Side-chain swaps in an antibody Fv directed at a VRR-NUC domain

The target was a VRR-NUC domain-containing protein from a Caulobacteraceae bacterium, and the starting binder was an antibody Fv. All structures and changes in binding described here were computed, and none was measured.

Target sequence: MRREPLERTIVAKVMAQARSLGWWVMKTHGGSYGTVVGLPDVLAIKDGRAAWIEVKRPGCDPTRVQLHRQRELASFGCAVTTVTSAADARHFLESLQ

Starting design: VH: EVQLQQSGAELVKPGASVKISCKASGYTFTESPMNWVKQSRGKSLEWIGYIDPEDGDTNYNQRFKGKATLTVDKSSSTAYIQLNSLTSEDSAVYYCARNEGDSPSGLYYWGQGTSVTVSS VL: DIVMTQTTSSLSASLGDRVTISCRASQDVQLKLNWYQQKPDGTVKLLLYYVKLLHSGVPSRFSGSGSGTDYSLTISNLEPEDIATYYCQQSQYGRATFGGGTKLEIK

Residues are numbered sequentially along each chain. Binder residues are marked HC (heavy chain) or LC (light chain), and unmarked residues belong to the target.

In the starting model, LC Gln30 and LC Lys32 hydrogen-bonded to the target strand containing Thr81 and Thr82. LC Tyr49, LC Tyr50 and LC Lys52 lay along the helix bearing Asp88, His91, Phe92 and Ser95. LC Tyr93 and LC Arg95 met the loop from Gly59 to Pro62, and HC Asp102 rested against Ser85. Each mutant was made from, and compared with, the best design up to that point, called the working design.

1. The LC tyrosine 50 to valine mutant was predicted to be a weaker binder than the starting design. This CDR-L2 tyrosine had lain against Asp88, His91 and Phe92 and hydrogen-bonded to the Asp88 backbone. With valine, no reliable binding pose emerged, probably because a short, branched side chain could replace neither the ring's surface nor its hydroxyl. Tyrosine was kept.

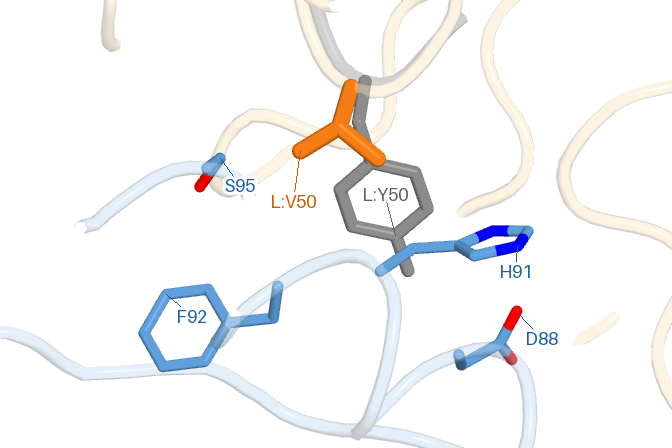
LC tyrosine 50 to valine, with the old side chain in gray, the new one in orange, and target residues Asp88, His91, Phe92 and Ser95 in blue. In every panel, a dashed line is a polar contact in that particular model; a bond that most other predictions lack is treated as absent in the text.

2. Swapping HC tyrosine 108 to phenylalanine raised the predicted affinity. The CDR-H3 tyrosine had only grazed His91, and phenylalanine made no lasting contact. Elsewhere, HC Glu54 came to rest on Arg2, LC Gln30 on Val80 and LC Leu53 on His91, while hydrogen bonds to Thr81 and Gly59 were lost. Removing the hydroxyl may thus have helped indirectly, by letting the interface settle differently. This mutant became the working design.

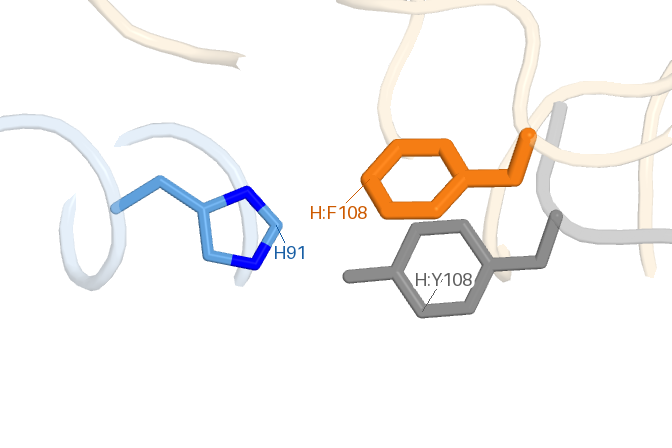
HC tyrosine 108 to phenylalanine, shown with target His91.

3. The swap of HC aspartate 57 to glutamate was judged neutral for predicted binding. It preserved the charge and lengthened this CDR-H2 side chain by one methylene group. Neither residue held a contact with the target, and aspartate stayed.

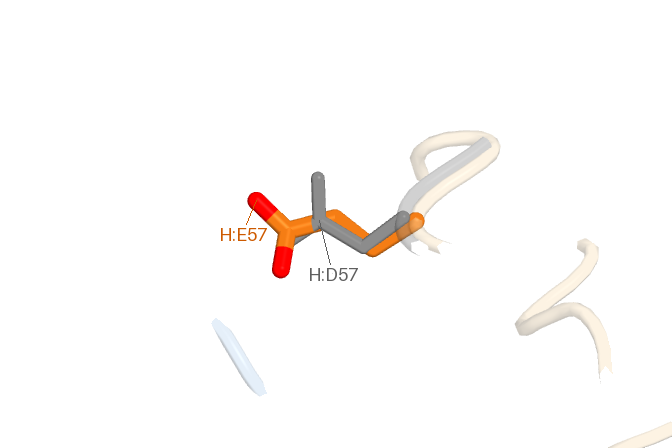
HC aspartate 57 to glutamate, with no target residue near enough to be drawn.

4. Carrying LC leucine 53 to glutamate, the Fv was predicted to bind much like the working design. The CDR-L2 leucine had packed against His91, Glu94 and Ser95, whereas glutamate made no stable contact. The pose shifted, restoring the hydrogen bonds to Thr81 and Gly59 but giving up packing on Arg2, Val80 and Phe92. These changes may have cancelled out, and leucine was retained.

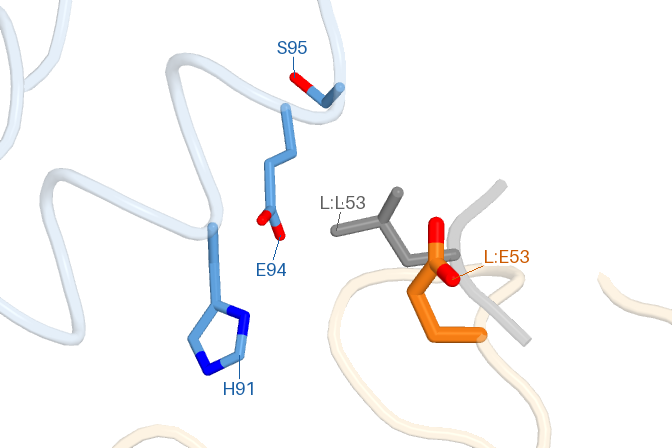
LC leucine 53 to glutamate, shown with target His91, Glu94 and Ser95.

5. With HC aspartate 52 to threonine and LC arginine 95 to histidine in place, the modelled Fv appeared to match the working design. HC Asp52 in CDR-H2 had formed a salt bridge with Arg2, and LC Arg95 in CDR-L3 another with Asp61. Neither replacement kept a steady contact. The bridges perhaps contributed little because water competes well for exposed charges. Neither swap was adopted.

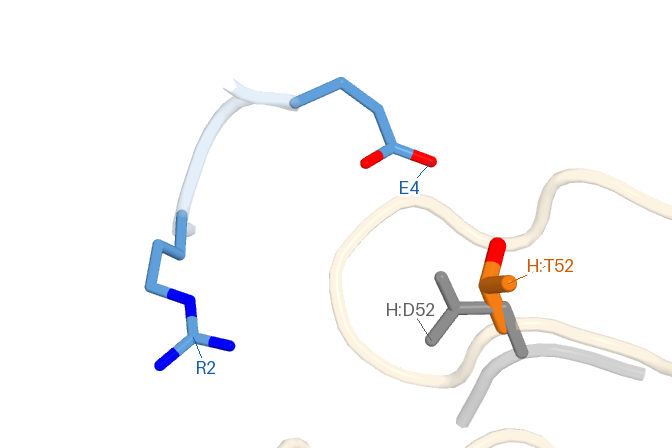
HC aspartate 52 to threonine, shown with target Arg2 and Glu4.

6. Following the swap of LC glutamine 30 to histidine, predicted binding was greatly reduced. This CDR-L1 glutamine had packed along Val80 and Thr81 while hydrogen-bonding to Gln70 and the Thr82 backbone. The mutant could not be placed on the target with confidence and was discarded. Histidine is also polar, but its rigid ring probably could not follow the strand as a slender, flexible side chain did.

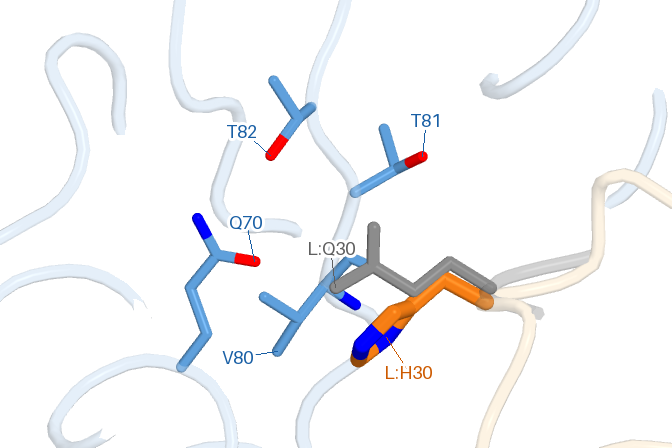
LC glutamine 30 to histidine, shown with target Gln70, Val80, Thr81 and Thr82.

7. The LC glutamine 30 to proline mutant was a far weaker binder than the working design in the calculations. No dependable pose was found. Proline has no polar side-chain group to offer Gln70 or the Thr82 backbone, and its ring may also have constrained CDR-L1. Glutamine remained.

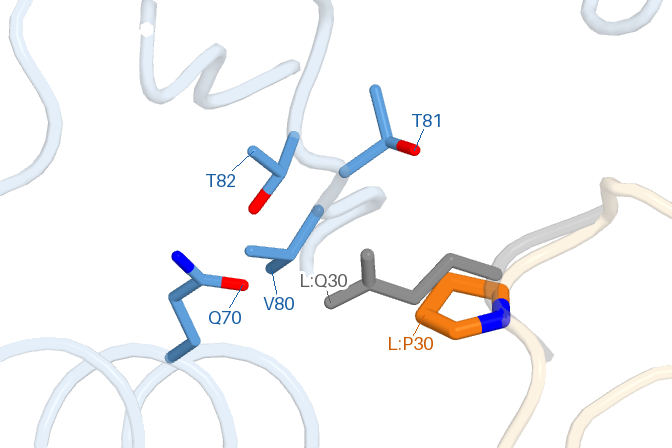
LC glutamine 30 to proline, shown with target Gln70 and strand residues Val80 to Thr82.

8. Incorporating HC serine 105 to arginine sharply lowered the expected affinity. The CDR-H3 serine had hydrogen-bonded to Asp88, and the mutant gave no convincing complex. Although arginine complements aspartate in charge, its long side chain may not have fitted where a small hydroxyl had sufficed. The swap was rejected.

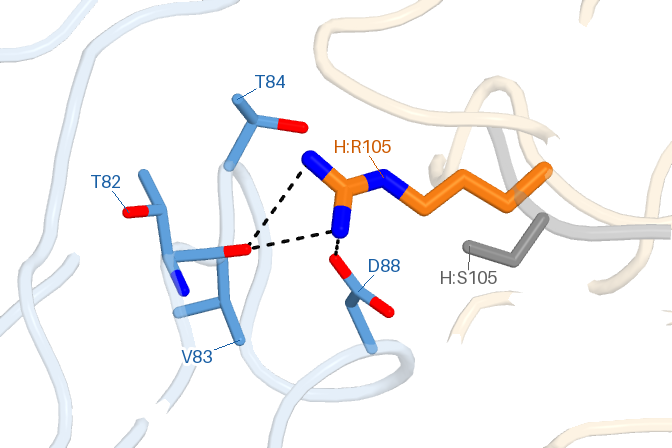
HC serine 105 to arginine, shown with target Thr82, Val83, Thr84 and Asp88.

9. For LC lysine 52 to tyrosine, the computed verdict was a large loss. The CDR-L2 lysine had packed on Ser95 and hydrogen-bonded to the backbones of Ser95 and Gln97, whereas the tyrosine mutant had no well-defined pose. The C-terminal end of a helix exposes carbonyl oxygens that suit a flexible, positively charged donor, a role that a neutral ring presumably could not fill. Lysine was kept.

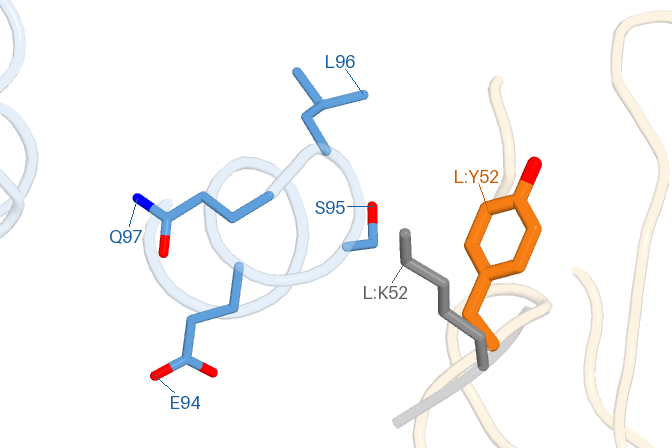
LC lysine 52 to tyrosine, shown with target Glu94, Ser95, Leu96 and Gln97.

10. Carrying HC aspartate 55 to asparagine, the Fv was predicted to bind better than the working design. The CDR-H2 aspartate had touched Met1 and Arg2 and hydrogen-bonded to the Arg2 backbone. Asparagine, similar in size but uncharged, made no persistent contact, so the contacts did not explain the gain. The mutant became the new working design.

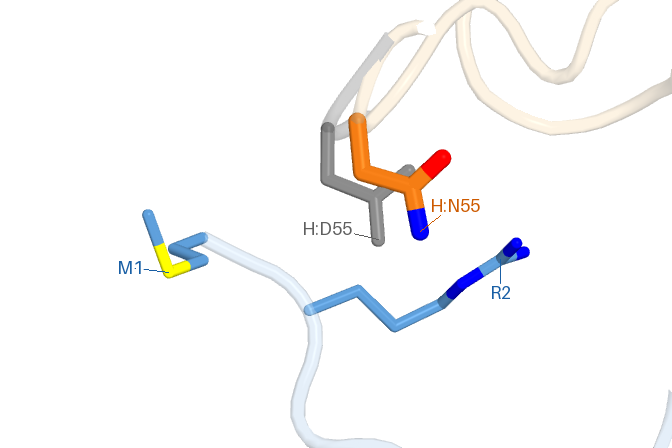
HC aspartate 55 to asparagine, shown with target Met1 and Arg2.

11. With HC proline 33 to alanine and HC proline 104 to leucine in place, the modelled Fv appeared to outbind the working design by a wide margin. Position 33, in CDR-H1, had no steady contact before or after. In CDR-H3, HC Pro104 had only brushed Thr84 and Asp88, but HC Leu104 hydrogen-bonded to Asp88 through its own backbone. HC Asp102 also regained its packing on Ser85, and the LC Tyr50 backbone bonded to Ser95. Replacing proline supplies a backbone NH, which plausibly accounted for the new bond to Asp88, but neither swap was tested alone and neither could be given the credit. Both were carried forward.

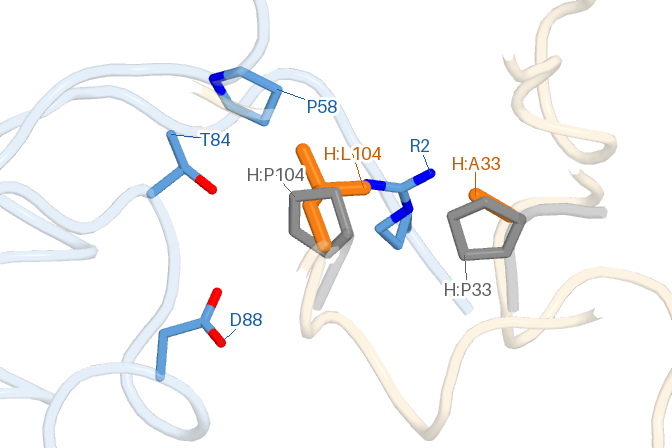
HC proline 104 to leucine and HC proline 33 to alanine, shown with target Arg2, Pro58, Thr84 and Asp88.

12. After the swap of LC glutamine 30 to glutamate, predicted binding was essentially unaltered. Glutamate preserved the packing on Val80 and Thr81 and the bond to the Thr82 backbone, while exchanging the hydrogen bond to Gln70 for one to Thr81. LC Leu31 gained contact with Ser95. Set beside histidine and proline, this suggested that a glutamine-like shape with a polar tip mattered more than charge. Glutamine stayed.

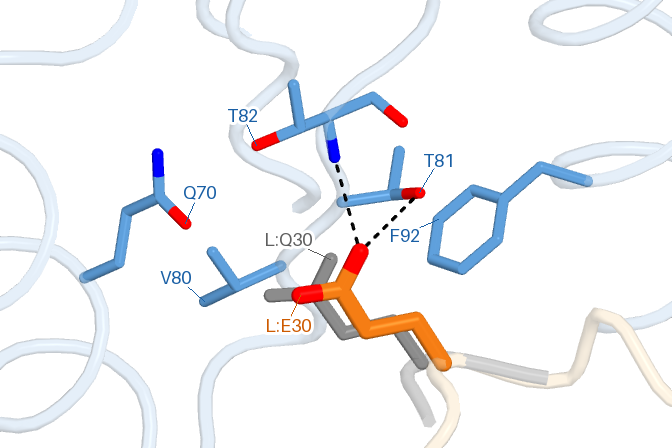
LC glutamine 30 to glutamate, shown with target Gln70, Val80, Thr81, Thr82 and Phe92.

13. The HC glutamate 31 to asparagine mutant was about level with the working design in predicted binding. The CDR-H1 glutamate had only skimmed Met1 and Arg2, so there was probably little to lose when asparagine made no regular contact. A new bond from the HC Asp102 backbone to Ser85 brought no evident benefit, and the swap was not kept.

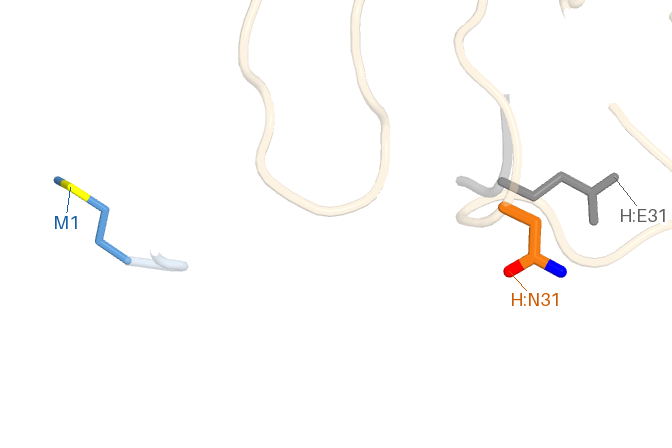
HC glutamate 31 to asparagine, shown with target Met1.

14. Combining LC leucine 53 to isoleucine with LC arginine 95 to glycine cut the predicted affinity severely. Leucine had lain against His91 and Glu94, and arginine had paired with Asp61, but the double mutant had no reliable pose. Both positions had tolerated earlier swaps, so lost contacts alone were an unlikely explanation. The branching of isoleucine or the flexibility of glycine may have disturbed a loop, although their effects could not be separated. Both swaps were dropped.

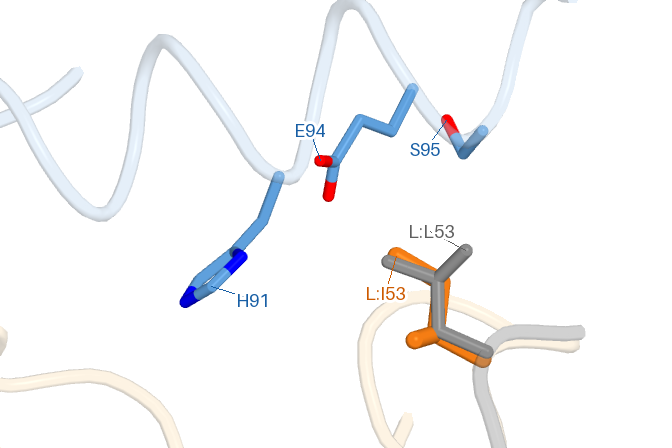
LC leucine 53 to isoleucine, shown with target His91, Glu94 and Ser95.

15. For LC valine 51 to serine, the computed verdict was neutral. Both residues made only glancing contact with Ser95, suggesting that polarity mattered little at this point in CDR-L2. Added packing of HC Leu104 on Arg3 and LC Leu53 on Ser95 gave no clear advantage, and valine was retained.

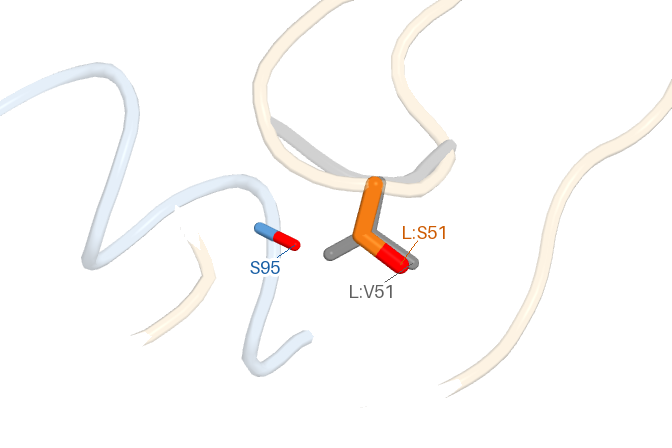
LC valine 51 to serine, shown with target Ser95.

16. Carrying HC aspartate 57 to glutamate, now in the updated background, the Fv was again predicted to bind like the working design. Aspartate still had no steady partner, but this time the longer glutamate formed a salt bridge with Arg3. As in mutant 5, a charge pair with the target's N-terminal segment seemed to count for little. Aspartate remained.

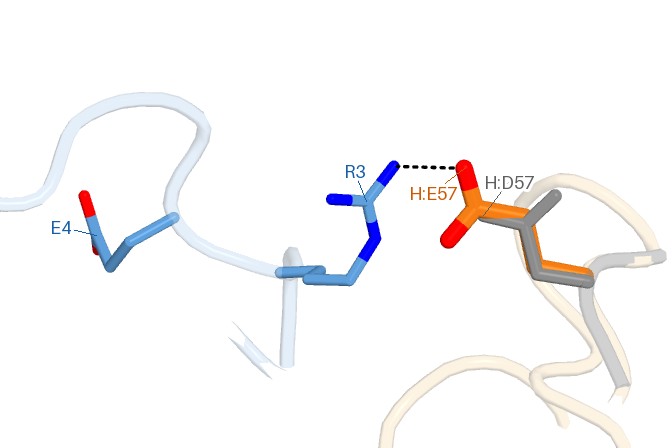
HC aspartate 57 to glutamate, shown with target Arg3 and Glu4.

17. With LC glutamine 30 to leucine and LC leucine 53 to alanine in place, the modelled Fv fell far short of the working design. No credible pose was obtained. Leucine at position 30 could not supply the hydrogen bonds to Gln70 and Thr82, and alanine at 53 offered less surface to His91 and Glu94. Earlier mutants made position 30 the likelier cause, but this pair did not isolate it. Neither swap was kept.

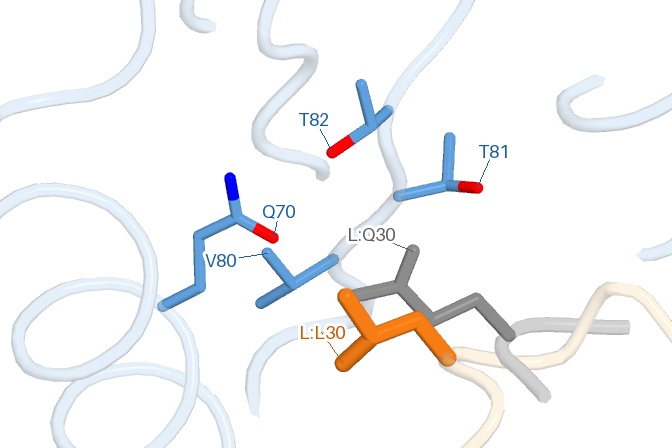
LC glutamine 30 to leucine, shown with target Gln70, Val80, Thr81 and Thr82.

18. Following the swap of HC glutamate 31 to valine, predicted binding was about the same. Glutamate had lightly touched Met1 and Arg2, and valine only grazed Arg2. Acidic, neutral polar and hydrophobic residues had all fared alike here, as befitted a position at the rim of the interface. Glutamate was left in place.

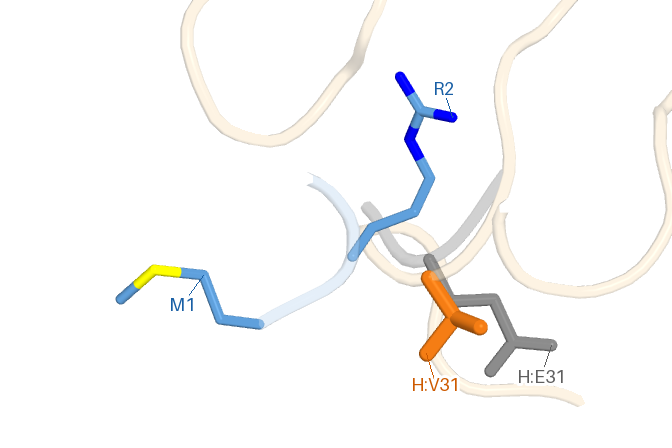
HC glutamate 31 to valine, shown with target Met1 and Arg2.

The best design overall was mutant 11, which had a confidently modelled interface and was predicted to bind far better than the starting Fv. It carried HC tyrosine 108 to phenylalanine, HC aspartate 55 to asparagine, HC proline 33 to alanine and HC proline 104 to leucine, with the LC unchanged.

Final design: VH: EVQLQQSGAELVKPGASVKISCKASGYTFTESAMNWVKQSRGKSLEWIGYIDPENGDTNYNQRFKGKATLTVDKSSSTAYIQLNSLTSEDSAVYYCARNEGDSLSGLFYWGQGTSVTVSS VL: DIVMTQTTSSLSASLGDRVTISCRASQDVQLKLNWYQQKPDGTVKLLLYYVKLLHSGVPSRFSGSGSGTDYSLTISNLEPEDIATYYCQQSQYGRATFGGGTKLEIK

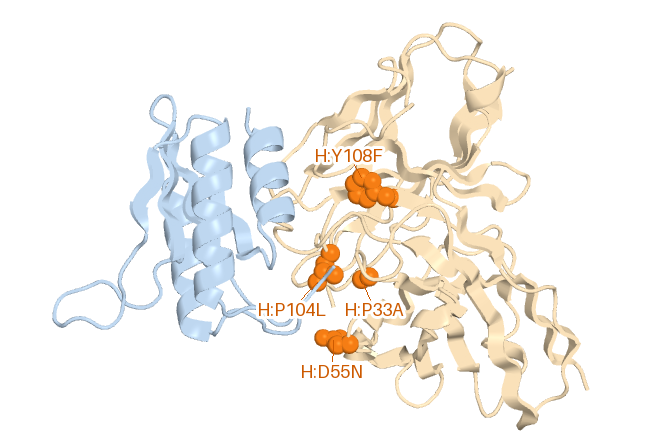
The whole final complex, with the target in pale blue, the binder in pale orange, and side chains that differ from the start as orange spheres.

For this target, the predictions favored a binder that engaged both the Val80 to Thr82 strand and the C-terminal helix. The strand was best served by a slender side chain with a polar tip at LC 30, either glutamine or glutamate, with LC Lys32 also bonding to the Thr82 backbone. The helix favored an aromatic ring at LC 50, where tyrosine covered Asp88, His91 and Phe92, and a flexible, positively charged donor at LC 52 for the backbone at its end. LC Leu31, LC Tyr49 and LC Leu53 added packing along the helix, and LC Tyr93 covered Asp61 and Pro62. In the best model, Asp88 also took hydrogen bonds from HC Ser103 and the HC Leu104 backbone. The accompanying HC residues were phenylalanine at 108, asparagine at 55 and alanine at 33, the last tested only together with leucine at 104.

The predictions disfavored histidine or proline at LC 30, valine at LC 50, tyrosine at LC 52 and arginine at HC 105. They also argued against pairing LC Ile53 with LC Gly95, or LC Leu30 with LC Ala53. Swaps at HC 31, HC 57 and LC 51 made little difference, and salt bridges to Arg2, Arg3 or Asp61 appeared less valuable than a close fit to the strand and helix.